# An antibody Fv against bacterial DnaK

The binder covers a patch of the bacterial chaperone DnaK built around an acidic, cysteine-rich loop, with short stretches of helix on either side and the N-terminus nearby. Every structure and every change in binding described here comes from computation, not experiment.

Target: MPEASILATCHQRLQDELVQTHNAIAQAEASCGVVELDQSSVGRVSRIDAMQQQALGKATQARLIQRLRKLTAAINRLEANTYGECCDCGADIEAPRLNADPATPFCAECAAERER

Starting Fv: VH: EVQLQQSGAELVKPGASVKLSCKASGYLTRHDHIHWVKQRPGRGLEWIGRIHAPSGETKYNLKFKSKATLTVDKPSSTAYMQLSSLTSEDSAVYYCAREYRRGRISDVYWGQGTTLTVSS VL: QAVVTQESALTTSPGETVTLTCRSSTGAVTTDNLANWVQEKPRHLFTGLIGGTSNRLPGVPARFSGSLIGNKAALTITGAQTEDEAIYFCALGFNGLAVFGGGTKLTVL

Modelled complex:
């Protein structure tokens, strides 16, 4: 279990990223807006490009929403006094893993098992 | 098979140390934690600490951190608790409990208890 | 520093439904606290009933169920039997540390 100062640092990092992720979702929503298209043959090509950009924006938004859920879950664990423990086996999550991503829910062994 | 077999009753003198054992049936995996619990007559249960079976990683109730030392012998699937500098306050029944943890599953199986009497 | 609080005693009758509660001094009990319920019968017989809030251990009668009610963990016995007369302890986890409640003596008359 990390020291209280390390926990406070992890809490602040998670909160900062949560805000950044909310802002990025809002920006992605603006980018996903319907683009008014010219109805000429140039407009047909522009509509294909706009649909491709909209699909990329939706994929980006979906990825950010998934990150938001992970960040929220980690903050909930901090507030419930359950942070730092692998969500599967209950062992402590390795310090390098928490330093790399304070939202990580699993120890290295459980994370590897879940990937295959 | 989750049965736990604890060592027999102990009678020891103040100032001595004692090592209590808890043998688990089957193999201990990364999902296994062995907890130790103290019960005195007419009192509730006090959690002493736990040990993560494969890694040997421990967590202690602060009250017991200087009193108890938890270890595990992986080949024999046996957990141990050493209690040091014994006083009459250490006279109690001590339980080991095996927690199988997977996600939000936390199944806990209890040993039969070991009675420790500290007497001058 | 957490304190876990249970009713000291409850009385019920055979066939009735009774609910025991488990409160945390630190706030609402959640599924992350992995509420655990254990039954103590005479001669120090401890039997695990519920783990991880609601998971019934193998062999535990279906009348025992675990849940979260009103920010507390709860053990409900639906259709209590005379053999259910016992002391019931809850334990809550806080980042790998566990805290027991004081236990509830259930009397079945």

Heavy- and light-chain residues carry the prefixes H: and L:, and target residues carry none. Numbering is sequential along each chain. Each round edits the parent sequence, the best design so far.

## CDR-H3 at the acidic loop

The H:G103S variant is predicted to bring no real gain or loss. Glycine and serine both hydrogen-bond to D88 through their backbone, so the new side chain apparently has little to add. The parent sequence keeps glycine.

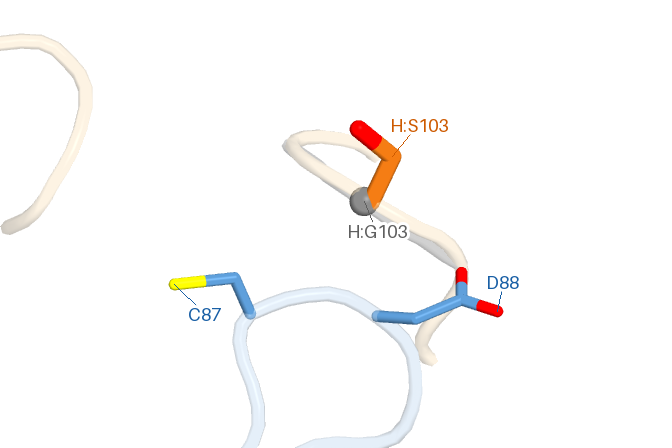
H:G103S beside C87 and D88, with the old side chain gray, the new one orange and target residues blue. In every panel, a dashed line is a polar contact in that particular model; the text follows the consensus of the predictions, so the two can differ.

## The light chain around A80 to T82

With L:N33H, affinity for the target will probably increase. The asparagine only grazes A80 and T82, whereas histidine hydrogen-bonds to the A80 backbone and rests against T82. A ring that can both pack and donate a hydrogen bond seems to suit this helix end, even though H:R102 loses its salt bridge to D88. The edit is carried forward.

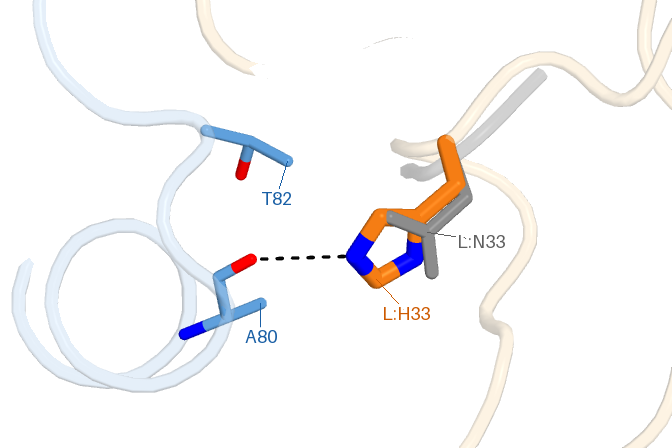
L:N33H with A80 and T82.

Once L:N95W is introduced, the Fv is expected to become a tighter binder. Asparagine touches T82 and hydrogen-bonds to the Y83 backbone. Tryptophan trades that bond for a main-chain one with N81 and spreads across M1, P2, N81 and T82. The broad indole face plausibly buries enough surface to outweigh a lost salt bridge between H:R101 and E85. It joins the parent sequence.

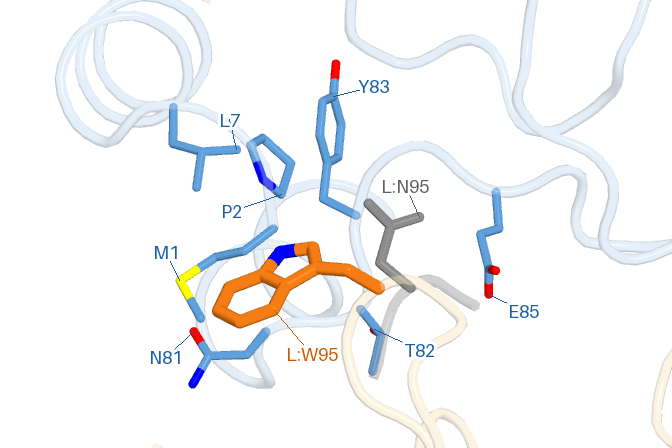
L:N95W with M1, P2, L7, N81, T82, Y83 and E85.

## CDR-H2 at D92, and the neighboring loops

The H:K59Y substitution sharply reduces predicted affinity. Lysine forms a salt bridge with D92, which neutral tyrosine cannot do. The variant cannot be placed reliably on the target, so there are no new contacts to read. Lysine stays.

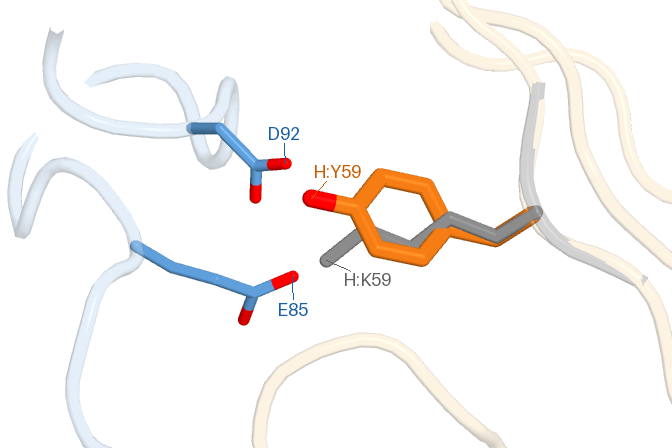
H:K59Y laid onto the earlier design's pose, with E85 and D92.

Following H:H31N+H:G103V+L:W95Q, the modelled complex is much less stable. H:N31 only brushes C89, where histidine packed, while H:V103 preserves the backbone bonds to D88. L:Q95 gives up P2 but adds Y83, and H:R101 regains its E85 salt bridge while leaving G90. Losing two rings may matter, but these shifts hardly explain so large a drop, and no single edit can be blamed. All three are discarded.

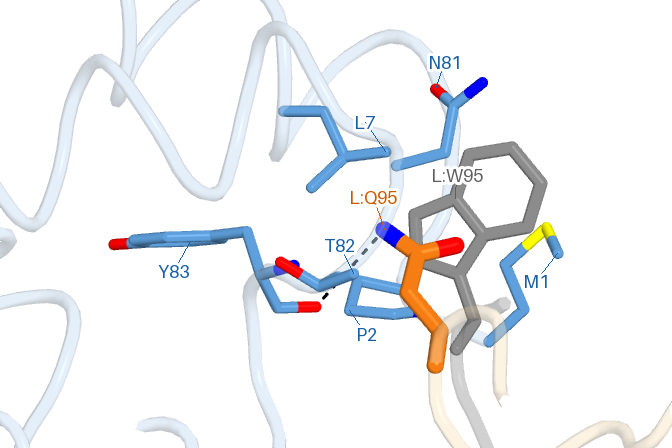
L:W95Q with M1, P2, L7, N81, T82 and Y83.

The H:K59N variant is predicted to bind far worse and is dropped. Again the lysine's bridge to D92 is removed, and again no dependable pose emerges. A small polar residue fares as poorly as a large aromatic one, which suggests that the position needs lysine's charge and reach.

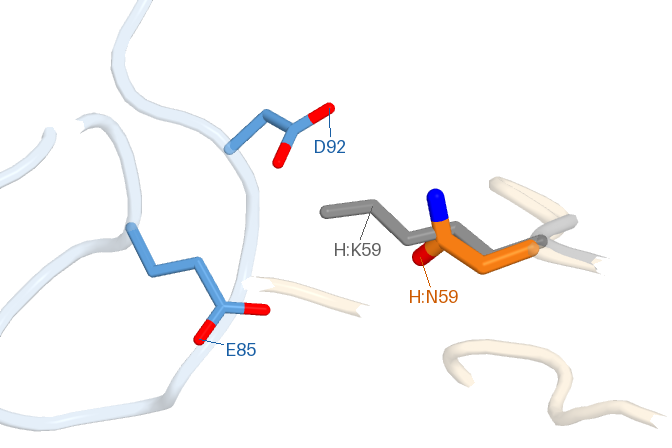
H:K59N laid onto the earlier design's pose, with E85 and D92.

## CDR-L1 and CDR-H1 at the flanking helices

In the event of L:H33F, affinity will probably decrease. Histidine packs against A80 and T82 and bonds to the A80 backbone. Phenylalanine offers a ring with no hydrogen-bond donor, and it ends up against R69 in a different pose. The polar bond may help fix the binder's position, and histidine is retained.

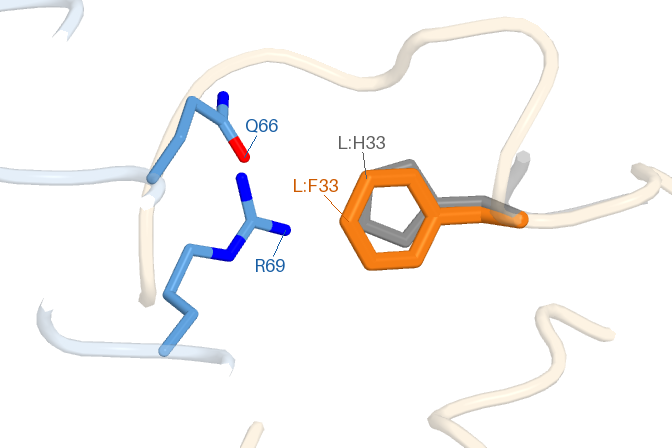
L:H33F, with the old binder laid onto the new pose and Q66 and R69 drawn.

Once H:R30N+L:D32Y+L:G96Q is introduced, the model gives a weaker binder. H:N30 still touches E109 but loses C110 and the arginine's salt bridges to E109 and E113. L:Y32 contacts A80 in place of R77. L:Q96 swaps glycine's backbone bond to E85 for bonds to G90 and D92, while H:R50 loses its hold on E85 and G90, perhaps displaced by the glutamine. L:H33 also loses its A80 bond. The causes cannot be separated, and the parent sequence stands.

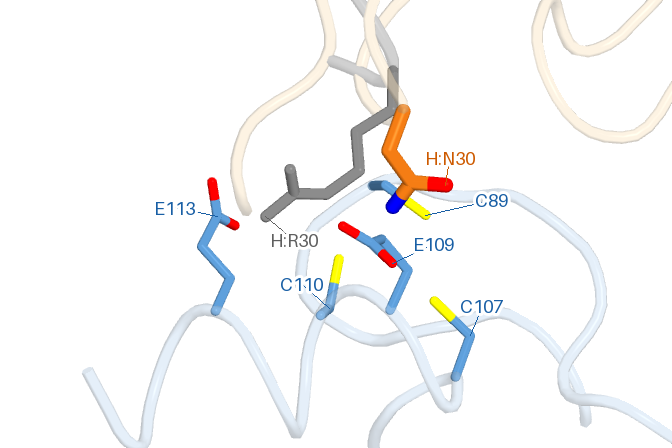
H:R30N with C89, C107, E109, C110 and E113.

The H:E57Q+H:R104E+L:D32L combination enhances predicted affinity. H:E57 sits uncomfortably near the like charge of D92, whereas neutral glutamine hydrogen-bonds to that residue's backbone. L:D32 touches R77 and T82, while leucine lies along the helix at N76, R77 and A80. Heavy position 104 makes no lasting contact with either side chain, and L:H33 slips off T82. Relieved repulsion and nonpolar packing are both plausible contributors, though the credit belongs to the set. All three are carried forward.

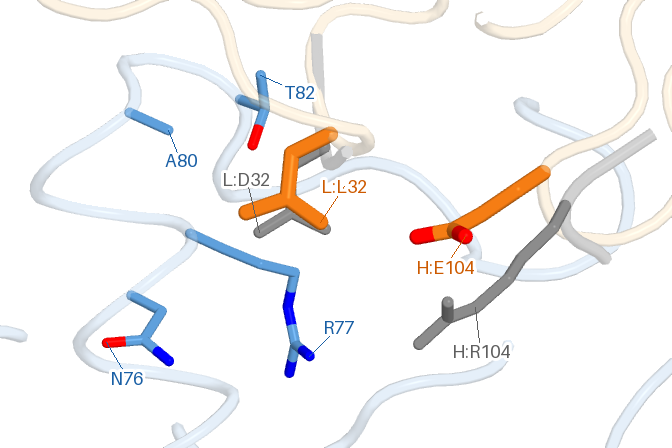
L:D32L and H:R104E, with N76, R77, A80 and T82.

## The light-chain rim and the loop at C89

Following L:F94Y, the complex is computed to be about equally stable. Both rings barely reach A80 and N81, and the added hydroxyl finds no target partner. Phenylalanine remains.

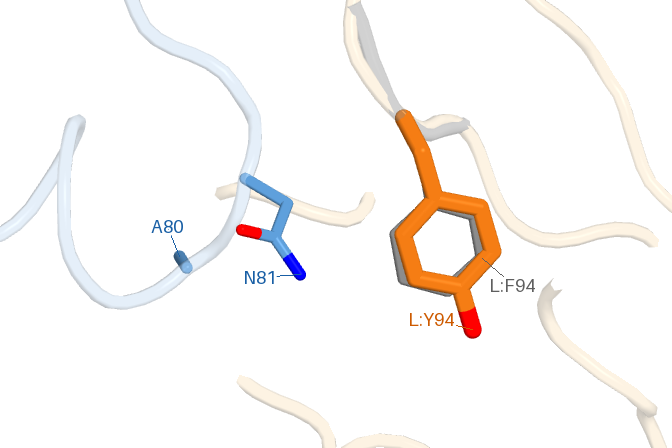
L:F94Y near A80 and N81.

The L:L32Q variant is expected to bind worse and is set aside. Glutamine contacts R77 and T82, as the original aspartate did, and abandons N76 and A80. This single edit supports the idea that the helix face prefers leucine's compact, nonpolar side chain.

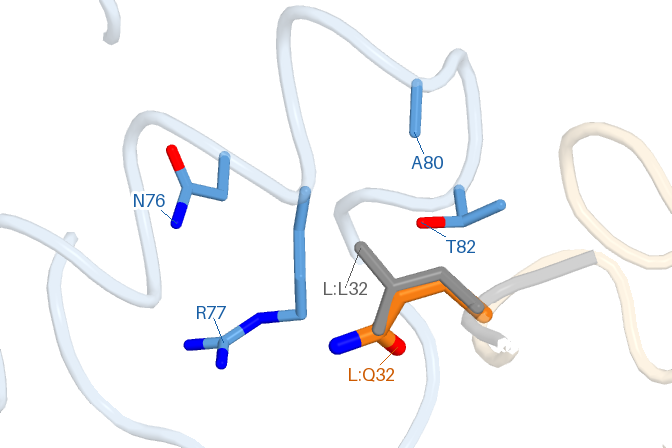
L:L32Q with N76, R77, A80 and T82.

With H:H33Q+H:H52W+L:W95N, affinity will probably fall. H:Q33 keeps the bond to the C89 backbone but stops packing on G90. H:W52 adds C89 and G90 to the histidine's A91 contact. L:N95 retreats to N81 alone, whereas tryptophan in this parent also covers M1, P2, L7 and T82. Salt bridges from H:R30 to E109 and H:R50 to E85 disappear too. Undoing the tryptophan's earlier gain is a likely contributor, and none of the edits is kept.

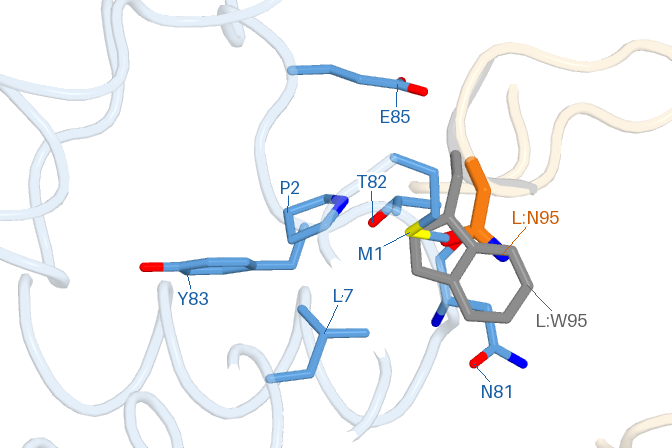
L:W95N with M1, P2, L7, N81, T82, Y83 and E85.

Once L:F94L is introduced, the Fv becomes a weaker binder in the prediction. Leucine, like phenylalanine, only skims A80 and N81, so direct contacts do not explain the result. Elsewhere H:R50 loses its bond to G90, while L:W95 gains one to N81. Since tyrosine is tolerated, an aromatic ring may support the binder's own loops. The parent sequence is unchanged.

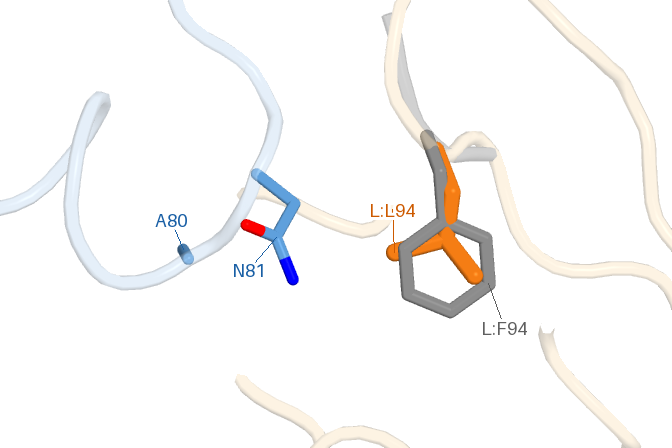
L:F94L near A80 and N81.

The H:H33N+L:G93R+L:W95N combination reduces computed affinity. H:N33 holds the C89 backbone but leaves G90, and L:R93, like the glycine, makes only marginal contact. L:N95 gains bonds to the T82 and Y83 backbone but uncovers P2 and L7. H:R30 loses both salt bridges, while H:R50 gains one with D92. Extra polar contacts seem not to make up for lost packing, though no edit is isolated here. The set is dropped.

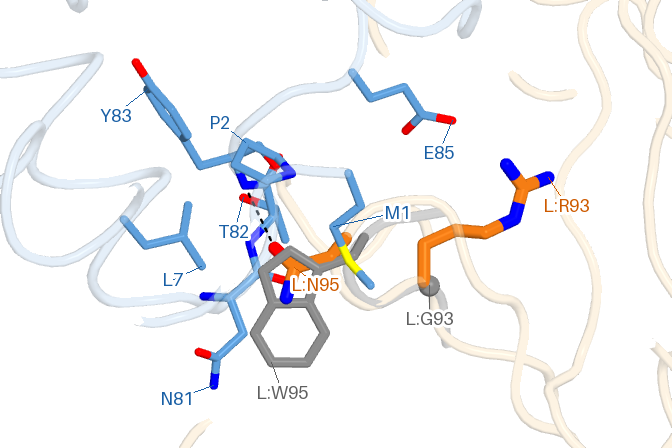
L:W95N and L:G93R, with M1, P2, L7, N81, T82, Y83 and E85.

## The C-terminal helix and the N-terminal patch

Following H:R30Y, the modelled complex is about as stable as before. Tyrosine forfeits the salt bridges to E109 and E113 but packs against C89 and C107 as well as E109 and C110. Broader packing apparently compensates for the charge pairs. Arginine stays in the parent sequence.

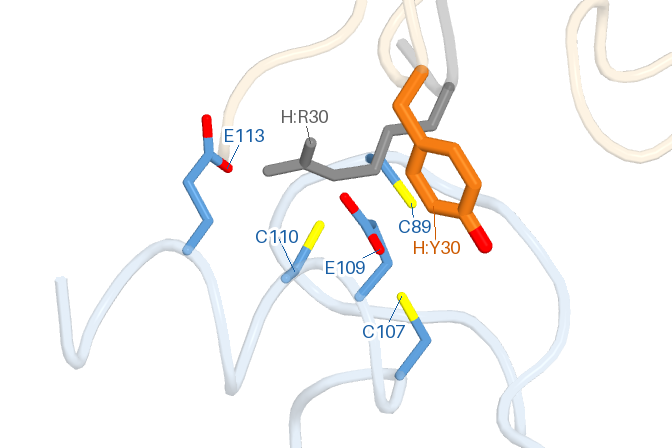
H:R30Y with C89, C107, E109, C110 and E113.

The H:R101H+L:L32A+L:W95H variant is predicted to bind far worse and is discarded. H:H101 keeps the arginine's contacts with C89 and G90. L:A32 leaves N76, R77 and A80 and touches only T82, and H:R30 loses its E109 bridge. L:H95 retains all of tryptophan's partners and adds Y83. The lost helix packing fits the glutamine result at light position 32, but the contacts do not fully account for a drop this large.

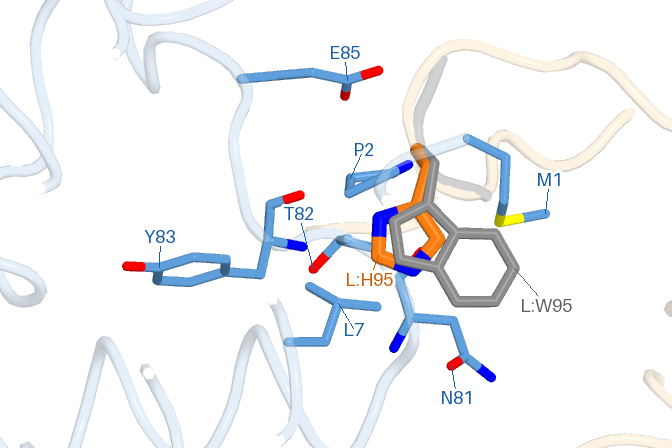
L:W95H with M1, P2, L7, N81, T82, Y83 and E85.

## The assembled interface

The best design carries H:E57Q+H:R104E+L:D32L+L:N33H+L:N95W. It is predicted to bind far better than the starting Fv, with a confidently modelled interface.

Final Fv: VH: EVQLQQSGAELVKPGASVKLSCKASGYLTRHDHIHWVKQRPGRGLEWIGRIHAPSGQTKYNLKFKSKATLTVDKPSSTAYMQLSSLTSEDSAVYYCAREYRRGEISDVYWGQGTTLTVSS VL: QAVVTQESALTTSPGETVTLTCRSSTGAVTTLHLANWVQEKPRHLFTGLIGGTSNRLPGVPARFSGSLIGNKAALTITGAQTEDEAIYFCALGFWGLAVFGGGTKLTVL

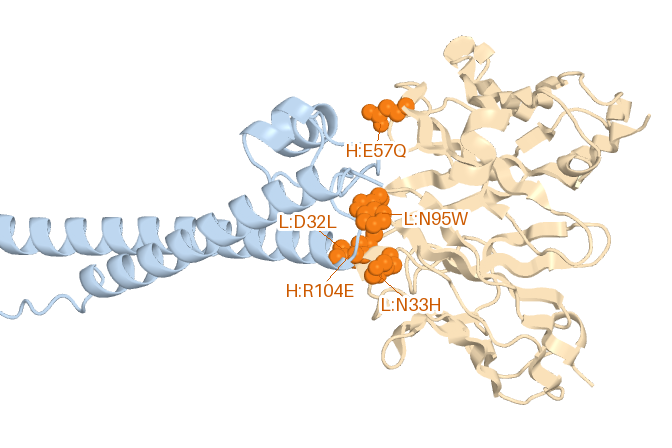
The final complex, with the target pale blue, the binder pale orange and side chains that differ from the start as orange spheres.

On the light chain, the predictions favor tryptophan at 95 over the N-terminal patch, N81 and T82, leucine at 32 along the helix, and histidine at 33 bonding to the A80 backbone. They also favor an aromatic ring at 94, despite its slight contact. They argue against asparagine at 95, glutamine at 32, phenylalanine at 33 and leucine at 94.

On the heavy chain, the strongest predicted preference is for lysine at 59 opposite D92, where both neutral replacements cost a great deal. Neutral glutamine at neighboring 57 looks preferable to an acid, though it is tested only alongside other edits. H:R50, H:H33 and the backbone of H:G103 hold the acidic loop in the final model, and position 30 accepts either arginine's salt bridges or tyrosine's packing. Overall, the predictions favor keeping the charge pair at D92 and hydrogen bonds to the target's backbone, while covering the adjacent helix and N-terminus with well-fitted nonpolar side chains.